# Antibody Fv variants against a DUF1320 domain-containing protein

A phenylalanine on an acidic helix is the most distinctive residue of the site studied here. It belongs to a DUF1320 domain-containing protein from an Ignavibacteria bacterium, and the binder is an antibody Fv. All structures and binding outcomes are computed predictions, with no laboratory measurement behind them.

Target sequence: MYSSREDFDKVINNDDLAALTGEQGDESLFAAIESADSIIDGYLSSVCTVLPLVNVPPVIRQLSIDIGLYNLHTRVQFKDIPEWVSKKYDNAIKMLRSISKGELILPGIIPEERLSKIIIGSDEKRTFK

Starting Fv: VH: EVQLQQSGAELVRPGASVKLSCTASGFTITNHLIHWVKQRPEQGLEWIGRIMHKYGVIEYDPSFQGKATITADTSSNTAYLELSSLTSEDTAVYYCTRRKKNTGDAMGYWGQGTSVTVSS VL: DIQMTQSPASLSASVGETVTITCRASGNIGNHLAWYQQKQGKSPQLLVYNAKNLADGVPSRFSGSGSGTQYSLKINSLQPEDFGSYYCQHFYWSGGYTFGGGTKLEVK

This is the structural model for those sequences.
Amino acid sequence: MYSSREDFDKVINNDDLAALTGEQGDESLFAAIESADSIIDGYLSSVCTVLPLVNVPPVIRQLSIDIGLYNLHTRVQFKDIPEWVSKKYDNAIKMLRSISKGELILPGIIPEERLSKIIIGSDEKRTFK
Amino acid sequence: EVQLQQSGAELVRPGASVKLSCTASGFTITNHLIHWVKQRPEQGLEWIGRIMHKYGVIEYDPSFQGKATITADTSSNTAYLELSSLTSEDTAVYYCTRRKKNTGDAMGYWGQGTSVTVSS
Amino acid sequence: DIQMTQSPASLSASVGETVTITCRASGNIGNHLAWYQQKQGKSPQLLVYNAKNLADGVPSRFSGSGSGTQYSLKINSLQPEDFGSYYCQHFYWSGGYTFGGGTKLEVK
């Protein structure tokens, strides 16, 4: 999993998190995170050779939190999703689309092929290792 | 019905390791958070950690980091607690627990406990 | 970490009496608290979840109350089977899973 219960404790108070997880407790939180990470992996599959990620970049952890929080809110039948939650979700999906298209490059997720092209493109004399 | 059946009593020497088992009936153990709890003689309850194998969740109380290793096995429907470098402070009854439906994170199902005695 | 202070540590009472056990958290736990009963030689059994809700099969003479940092378990009209040990527990991840020190309820 790309994020943890501790990560959620930092962004939402415990009363609200308890209300969102409801009678299912932390099992529902972990299900929401797993669903978020599955979405993330779907977008990363075009630019990453190893999934799920072993070393999670901080930006990917934040995307897992933002999407996971949205997923928790969609489980609650009686409430509109807060605008700030929906906005974070929308921005997370936009960022993932940019990553999947190669328009945004994350350190530690760069494919070996792309890194090789960057090195080659900086000099007419080819130096391979 | 939901049951948690724990392995039998253990008598072990200081410095050794022991691996306790908790086998589920009536549910798939790897689909649930399984907690481990320690109770020393004449003392209260201490939370050790939890596992939800389906999602790769394994978490420990800081005081048990390095002492306890929690694993699970889908094919045997069993969770395990391994205790390393045993001392007299590890002499206790160890419980595995699980939540009941619609009770939040409260521990509604308890195994019968496994007594571990560390004797010199 | 959230610390749980349970009181009293022991309590003597007669059948038919009403008793109250308290649990104080060092920070707000949002009603994320349970109560357990443990009879000698047995596993703990869930009595109350989310501070106020009785678990299935628990007699109505048991009740949980409180909010924020202060919580109580009340047992009306004690029965012989109610003697044993009682524990509160909080489920707040940032403070871990913390049990109270326990209350031993003995027959007077």
């Amino acid at each position: 999993m790309y994020s943890s219960r501790e990560d959620f404790d930092k962004v939402i108070n415990n009363d609200d998190l308890a209300a969102l997880t409801g009678e299912q407790g932390d099992e529902s939180l972990f299900a929401a995170i797993e669903s978020a990470d599955s979405i993330i992996d779907g977008y990363l599959s075009s630019v990453c050779t190893v999934l799920p990620l072993v070393n999670v970049p901080p930006v990917i952890r934040q995307l897992s939190i933002d999407i996971g929080l949205y997923n928790l809110h969609t489980r609650v039948q009686f409430k509109d999703i807060p605008e700030w939650v929906s906005k974070k979700y929308d921005n997370a999906i936009k960022m993932l689309r940019s990553i999947s298209k190669g328009e945004l490059i994350l350190p530690g997720i760069i494919p070996e092929e792309r890194l090789s092209k960057i090195i080659i493109g900086s000099d007419e004399k080819r130096t391979f290792k | 019905e939901v049951q948690l059946q724990q392995s039998g009593a253990e008598l072990v020497r200081p410095g050794a390791s022991v691996k306790l088992s908790c086998t589920a009936s009536g549910f798939t153990i790897t689909n649930h958070l399984i907690h481990w709890v320690k109770q020393r003689p004449e003392q209260g309850l201490e939370w050790i950690g939890r596992i939800m194998h389906k999602y790769g969740v394994i978490e420990y109380d800081p005081s048990f980091q390095g002492k306890a290793t929690i694993t699970a096995d889908t094919s045997s429907n069993t969770a395990y607690l391994e205790l390393s470098s045993l001392t007299s402070e590890d002499t206790a009854v160890y419980y595995c627990t699980r939540r009941k439906k619609n009770t939040g994170d409260a521990m509604g199902y308890w195994g019968q406990g496994t007594s571990v005695t560390v004797s010199s | 970490d959230i610390q749980m202070t349970q009181s009293p540590a022991s309590l003597s009472a007669s059948v038919g009496e009403t008793v109250t056990i308290t649990c104080r958290a060092s920070g707000n736990i949002g009603n994320h608290l349970a109560w357990y009963q443990q009879k000698q030689g047995k596993s703990p059994q869930l009595l109350v979840y989310n501070a106020k809700n009785l678990a299935d099969g628990v007699p109505s003479r048991f009740s949980g109350s409180g909010s924020g940092t202060q919580y109580s378990l009340k047992i009306n009209s004690l029965q012989p089977e109610d003697f044993g040990s009682y524990y509160c527990q909080h489920f707040y991840w940032s403070g871990g899973y913390t049990f109270g020190g326990g209350t031993k309820l003995e027959v007077k």

Residues are numbered sequentially along each chain, without an antibody numbering scheme. The phenylalanine is target F30, which shares its helix with D26, E27, A31 and E34 and follows a loop spanning G22 to G25. In the starting model, the heavy chain covers this region while the light chain reaches target R5 and D9. Each variant is built on the best design so far, called the current lead, and compared with it.

## 1. Heavy-chain D105R

Heavy-chain D105, in CDR-H3, rests against target G25 and D26 and hydrogen-bonds to the D26 backbone, despite the nearby like charge. Once D105R is made, the binder is predicted to grip the target far more loosely than the current lead, here the starting design.

The variant has no reliable modelled placement. Arginine looks like a natural partner for target D26, but the aspartate's compact fit and backbone hydrogen bond probably matter more than charge complementarity. D105 stays.

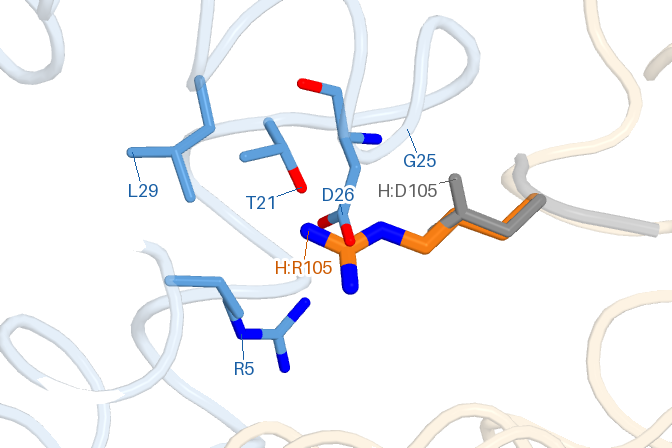
Heavy-chain D105R is overlaid on the earlier pose near target G25 and D26, with the old side chain in gray, the new one in orange and target residues in blue. Each close-up shows one of several predicted models, with close polar atoms joined by dashes; a bond that most other predictions lack is treated as absent in the text.

## 2. Heavy-chain M52F/N102G and light-chain H32I

Heavy-chain M52, in CDR-H2, lies against target E27 and F30, and heavy-chain N102, in CDR-H3, against target E23. Light-chain H32, in CDR-L1, only grazes target A18. When binding is modelled, the M52F/N102G/H32I variant binds more strongly than the current lead.

Heavy-chain F52 keeps both contacts, G102 nearly lets go of target E23, and light-chain I32 settles against target N14 and A18. An aromatic neighbor may suit target F30, and isoleucine may cover A18 better, but the gain cannot be assigned to any one mutation. All three are carried forward.

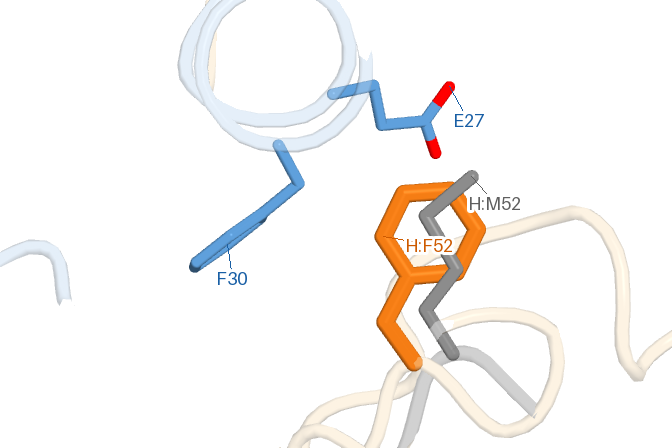
Heavy-chain M52F is shown with target E27 and F30.

## 3. Heavy-chain H32Y/L33F/D105S

In CDR-H1, heavy-chain H32 touches and hydrogen-bonds to target E27. L33 nestles against target D26, E27 and F30, with its backbone also bonded to E27, and heavy-chain D105 meets target G25 and D26. Checked in silico, H32Y/L33F/D105S looks like a large downgrade.

No trustworthy complex emerges. Two side chains grow and another shrinks around the same few target residues, which may spoil a close fit, though this variant cannot separate their effects. None is kept.

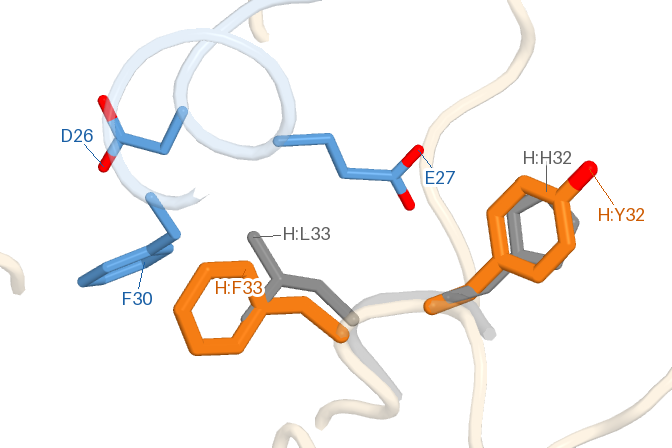
Heavy-chain L33F and H32Y are overlaid on the earlier pose beside target D26, E27 and F30.

## 4. Heavy-chain K100G

Heavy-chain K100, in CDR-H3, makes no lasting contact with the target. Variant K100G is predicted to be affinity-enhancing relative to the current lead.

Glycine makes no lasting contact either, and the adjacent heavy-chain R99 loses its hydrogen bonds to the backbone of target E23 and Q24. The contacts therefore do not explain the gain, although glycine might let the loop adopt a less strained shape. K100G joins the lead.

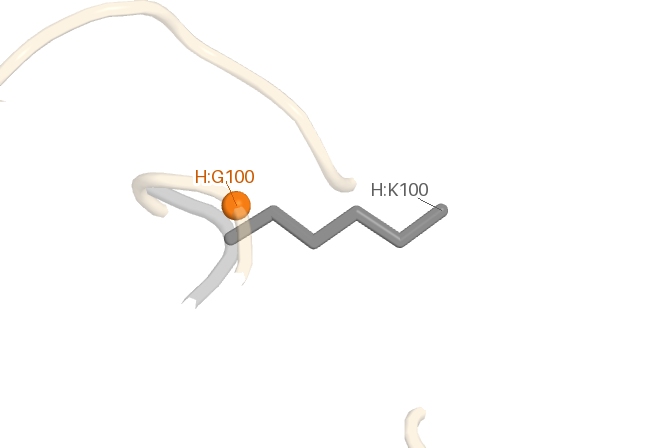
Heavy-chain K100G is shown, with no target residue near enough to draw.

## 5. Heavy-chain D105Y

Heavy-chain D105 still sits against target G25 and D26, bonded to the D26 backbone. Against the target, the D105Y form is predicted to perform far worse than the current lead.

Its position on the target cannot be modelled with confidence. Tyrosine removes the like-charge pairing, but like arginine it probably cannot reproduce the way a short carboxylate meets the target backbone. The lead is unchanged.

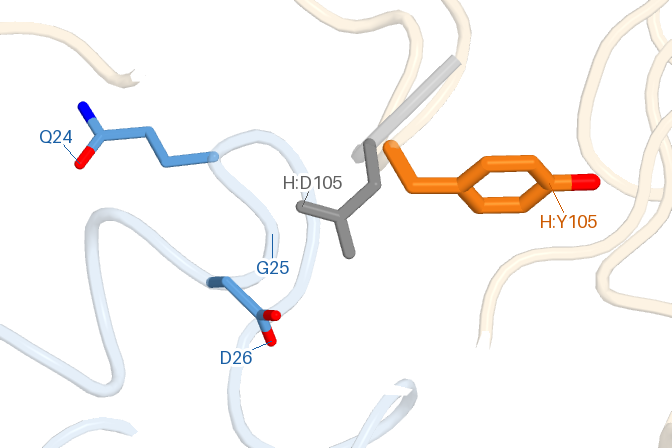
Heavy-chain D105Y is overlaid on the earlier pose next to target Q24, G25 and D26.

## 6. Heavy-chain E59I

Heavy-chain E59, in CDR-H2, only brushes target R5 and F30. With E59I in place, the binder is expected to hold the target much more loosely than the current lead does.

The model finds no dependable binding arrangement, a larger effect than such faint contacts explain. The glutamate may offer a favorable charge near target R5 or support neighboring binder side chains, and isoleucine could do neither in the same way. E59 is retained.

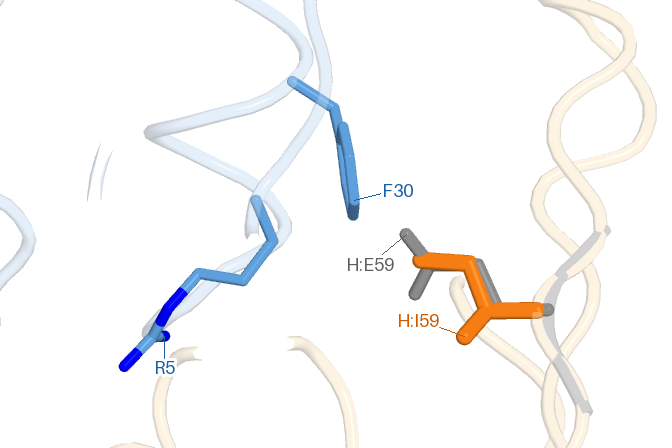
Heavy-chain E59I is overlaid on the earlier pose near target R5 and F30.

## 7. Light-chain G95P

Light-chain G95, in CDR-L3, makes marginal contact with target D9. Assessed for binding, the G95P variant is predicted to bind more strongly than the current lead.

The proline has no persistent target contact of its own. However, light-chain W93 gains contact with target R5 and E6, and light-chain I29 forms a backbone hydrogen bond with target N14. Proline restricts backbone motion, so it may hold CDR-L3 in a shape that seats the light chain better. G95P is carried forward.

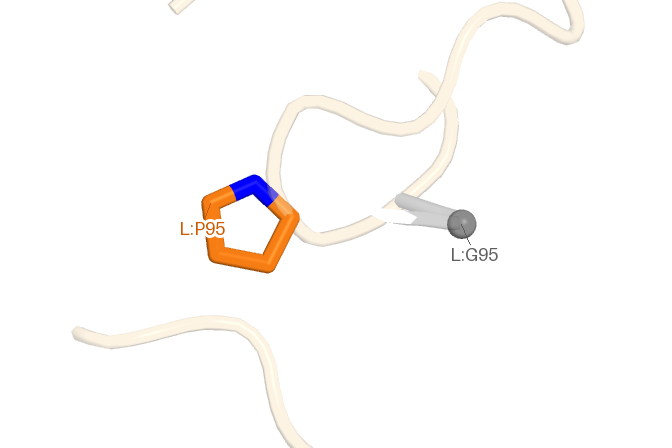
Light-chain G95P is shown with the earlier binder overlaid on the new pose and no target residue within drawing range.

## 8. Heavy-chain G102P

Heavy-chain G102, introduced in variant 2, just reaches target E23. In silico, G102P looks like a downgrade from the current lead.

Proline makes fuller contact with target E23, and light-chain W93 gains a backbone hydrogen bond to target D9, so the contacts do not account for the decline. This part of CDR-H3 may need a backbone geometry that proline disfavors. G102 stays.

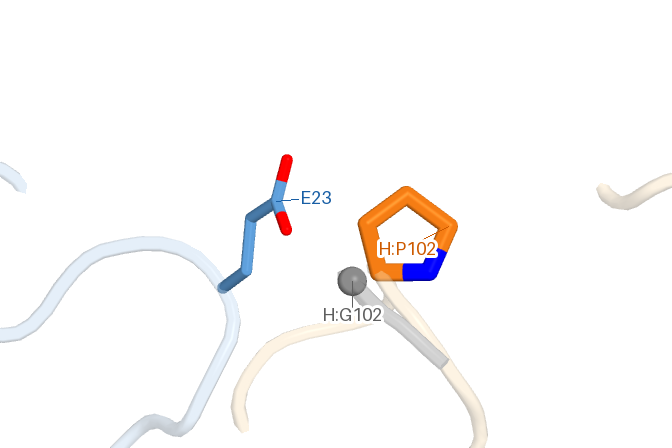
Heavy-chain G102P is shown beside target E23.

## 9. Light-chain Y92R

Light-chain Y92, in CDR-L3, leans against target N14. Variant Y92R is predicted to be affinity-preserving.

Arginine keeps the same contact and forms no salt bridge, although the target is rich in acidic residues. The position seems to accept either long side chain, with no evident reward for positive charge. The lead keeps Y92.

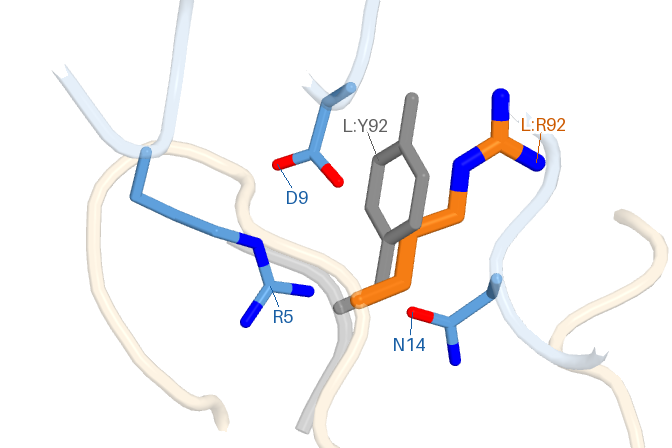
Light-chain Y92R is shown with target R5, D9 and N14.

## 10. Heavy-chain L33W

Heavy-chain L33 fits against target D26, E27 and F30 and bonds to E27 through its backbone. The L33W form is predicted to perform much worse against the target than the current lead.

No convincing docked structure results. Tryptophan is probably too bulky for the space leucine fills. That reading also fits variant 3, although phenylalanine there came with other mutations. L33 is retained.

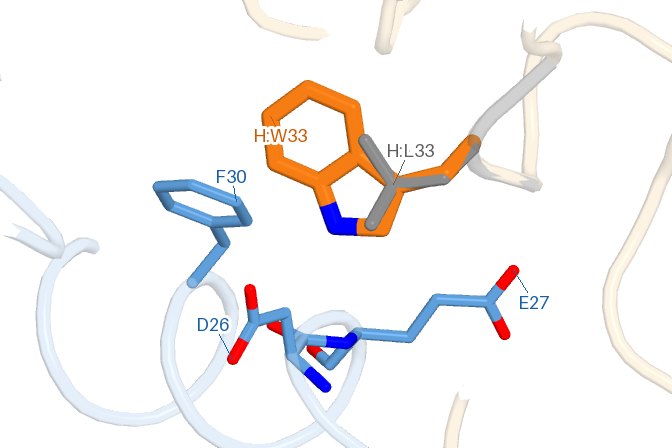
Heavy-chain L33W is overlaid on the earlier pose by target D26, E27 and F30.

## 11. Heavy-chain D105S

D105S, part of variant 3, is now made alone, replacing the heavy-chain aspartate that contacts target G25 and D26 and bonds to the D26 backbone. Once it is made, the binder is predicted to grip the target far more loosely than the current lead does.

Serine keeps a hydrogen bond to the target D26 backbone but loses the close packing against G25 and D26. That bond alone is evidently insufficient in the model. Since larger and smaller replacements all fare badly, the position seems to need aspartate's particular shape and carboxylate. D105 stays.

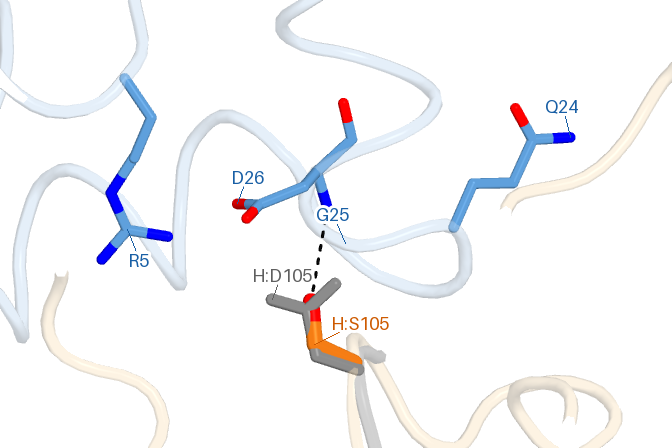
Heavy-chain D105S is shown with target R5, Q24, G25 and D26.

## 12. Heavy-chain F52N

Heavy-chain F52 lies across target E27 and F30. In the computed assessment, the F52N variant binds far less strongly than the current lead.

Its placement on the target is unresolved. Methionine and phenylalanine both provide a sizeable nonpolar surface here, whereas the short, polar asparagine probably leaves target F30 poorly covered. F52 is kept.

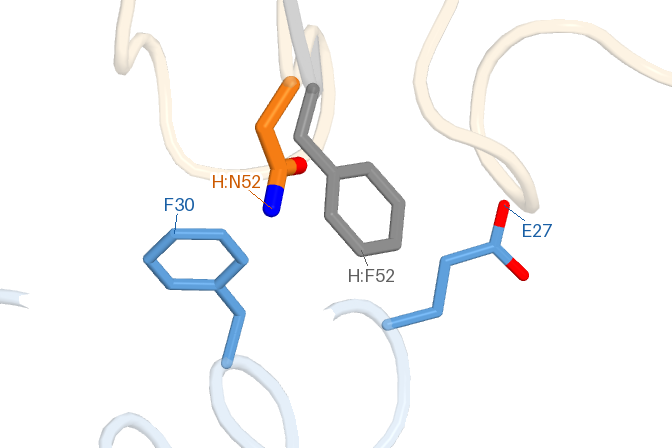
Heavy-chain F52N is overlaid on the earlier pose beside target E27 and F30.

## 13. Heavy-chain Y55G

Heavy-chain Y55, in CDR-H2, spans target M1, F30, A31 and E34. Checked computationally, Y55G looks like a major downgrade.

The binder shifts to a different pose, in which the glycine only skims target Y43. The tyrosine ring probably anchors the Fv to this largely nonpolar patch, and glycine has no side chain to take its place. Y55 remains.

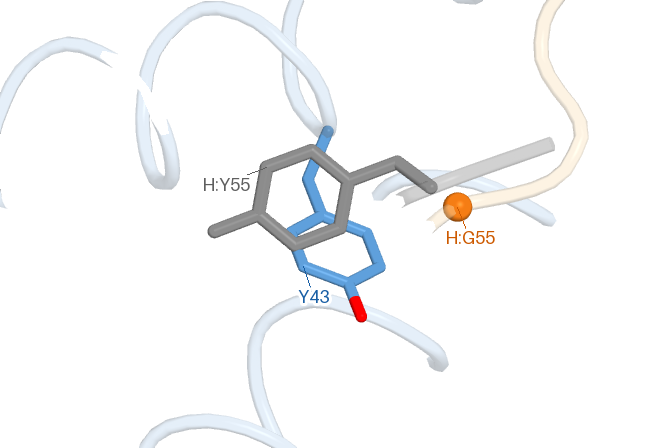
Heavy-chain Y55G is shown near target Y43, with the earlier binder overlaid on the new pose.

## 14. Heavy-chain R50Y

Heavy-chain R50, in CDR-H2, presses against target D26 and F30 and forms a salt bridge with D26. Variant R50Y is predicted to be sharply affinity-lowering.

Tyrosine still contacts target F30 but loses D26 and the salt bridge, and light-chain W93 loses contact with target R5. Arginine appears to serve both target residues at once, offering its charge to the carboxylate and its length to the ring. R50 is retained.

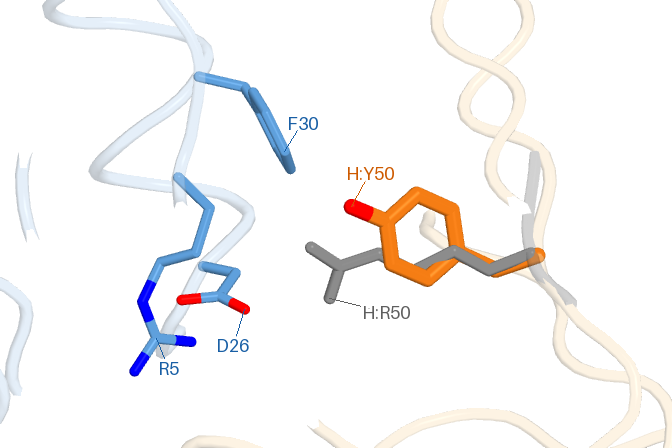
Heavy-chain R50Y is shown with target R5, D26 and F30.

## 15. Heavy-chain G104T

Heavy-chain G104, in CDR-H3, shares a backbone-to-backbone hydrogen bond with target E23. Against the target, the G104T form is expected to perform far worse than the current lead.

Threonine keeps that bond and adds contact with E23. Farther away, light-chain I29 and N31 lose their backbone hydrogen bonds to target N14 and D15, respectively. A branched side chain this close to the target loop may nudge the Fv enough to unseat the light chain. G104 stays.

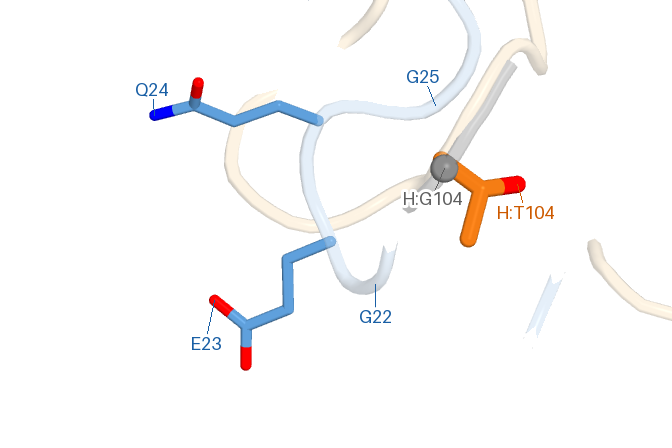
Heavy-chain G104T is shown against target G22, E23, Q24 and G25.

## 16. Light-chain I29A

Light-chain I29, in CDR-L1, hydrogen-bonds to target N14 through its backbone. With I29A made, the binder is predicted to grip the target about as tightly as the current lead does.

Alanine preserves the bond, as is reasonable for an interaction that does not use the binder's side chain. Light-chain Y92 loses its contact with target N14 at no apparent cost. The lead keeps I29.

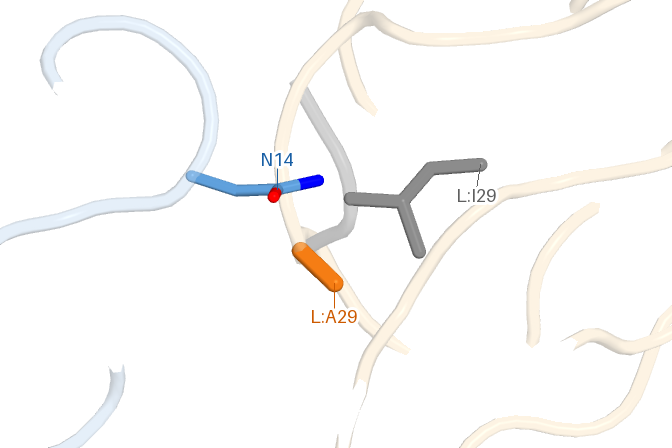
Light-chain I29A is shown beside target N14.

## The resulting design

The best design is the one reached in variant 7, carrying heavy-chain M52F/K100G/N102G and light-chain H32I/G95P. It is predicted to bind far better than the starting Fv, and its interface is modelled with confidence.

Final Fv: VH: EVQLQQSGAELVRPGASVKLSCTASGFTITNHLIHWVKQRPEQGLEWIGRIFHKYGVIEYDPSFQGKATITADTSSNTAYLELSSLTSEDTAVYYCTRRGKGTGDAMGYWGQGTSVTVSS VL: DIQMTQSPASLSASVGETVTITCRASGNIGNILAWYQQKQGKSPQLLVYNAKNLADGVPSRFSGSGSGTQYSLKINSLQPEDFGSYYCQHFYWSPGYTFGGGTKLEVK

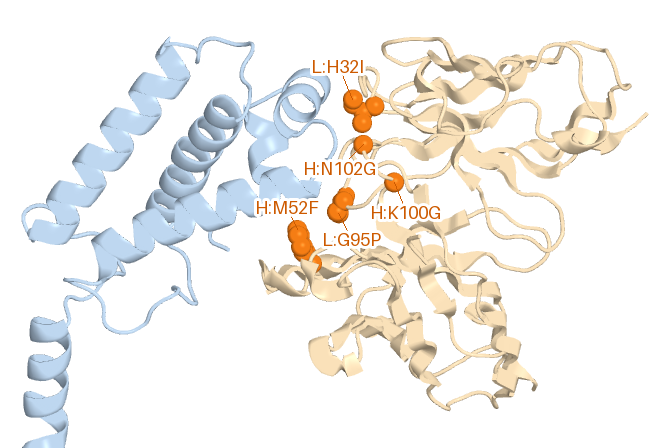
The whole final complex is shown with the target in pale blue, the binder in pale orange and the side chains that differ from the start as orange spheres.

## What the target wants from a binder

The predictions favor a heavy chain that surrounds target F30 with nonpolar surface and satisfies the acidic residues beside it. That means a sizeable hydrophobic residue at heavy-chain position 52, the tyrosine ring at 55 and leucine rather than a bulky aromatic at 33. Heavy-chain R50 supplies the salt bridge to target D26. Heavy-chain H32 and R99 engage target E27, though neither is mutated on its own.

Along the target loop from E23 into D26, the models favor glycine at heavy-chain 104 and aspartate at 105, despite the like charge. They also favor keeping heavy-chain E59, glycine over lysine at 100 and glycine over proline at 102.

In the light chain, the favored design has proline at 95, W93 against target R5 and E6, and I32 against target N14 and A18, although I32 is never tested alone. Light-chain positions 29 and 92 tolerate the replacements tried.

The predictions argue against stripping nonpolar cover from target F30, giving up the salt bridge to target D26, crowding heavy-chain positions 33 and 104, or replacing heavy-chain D105 to improve the apparent charge match.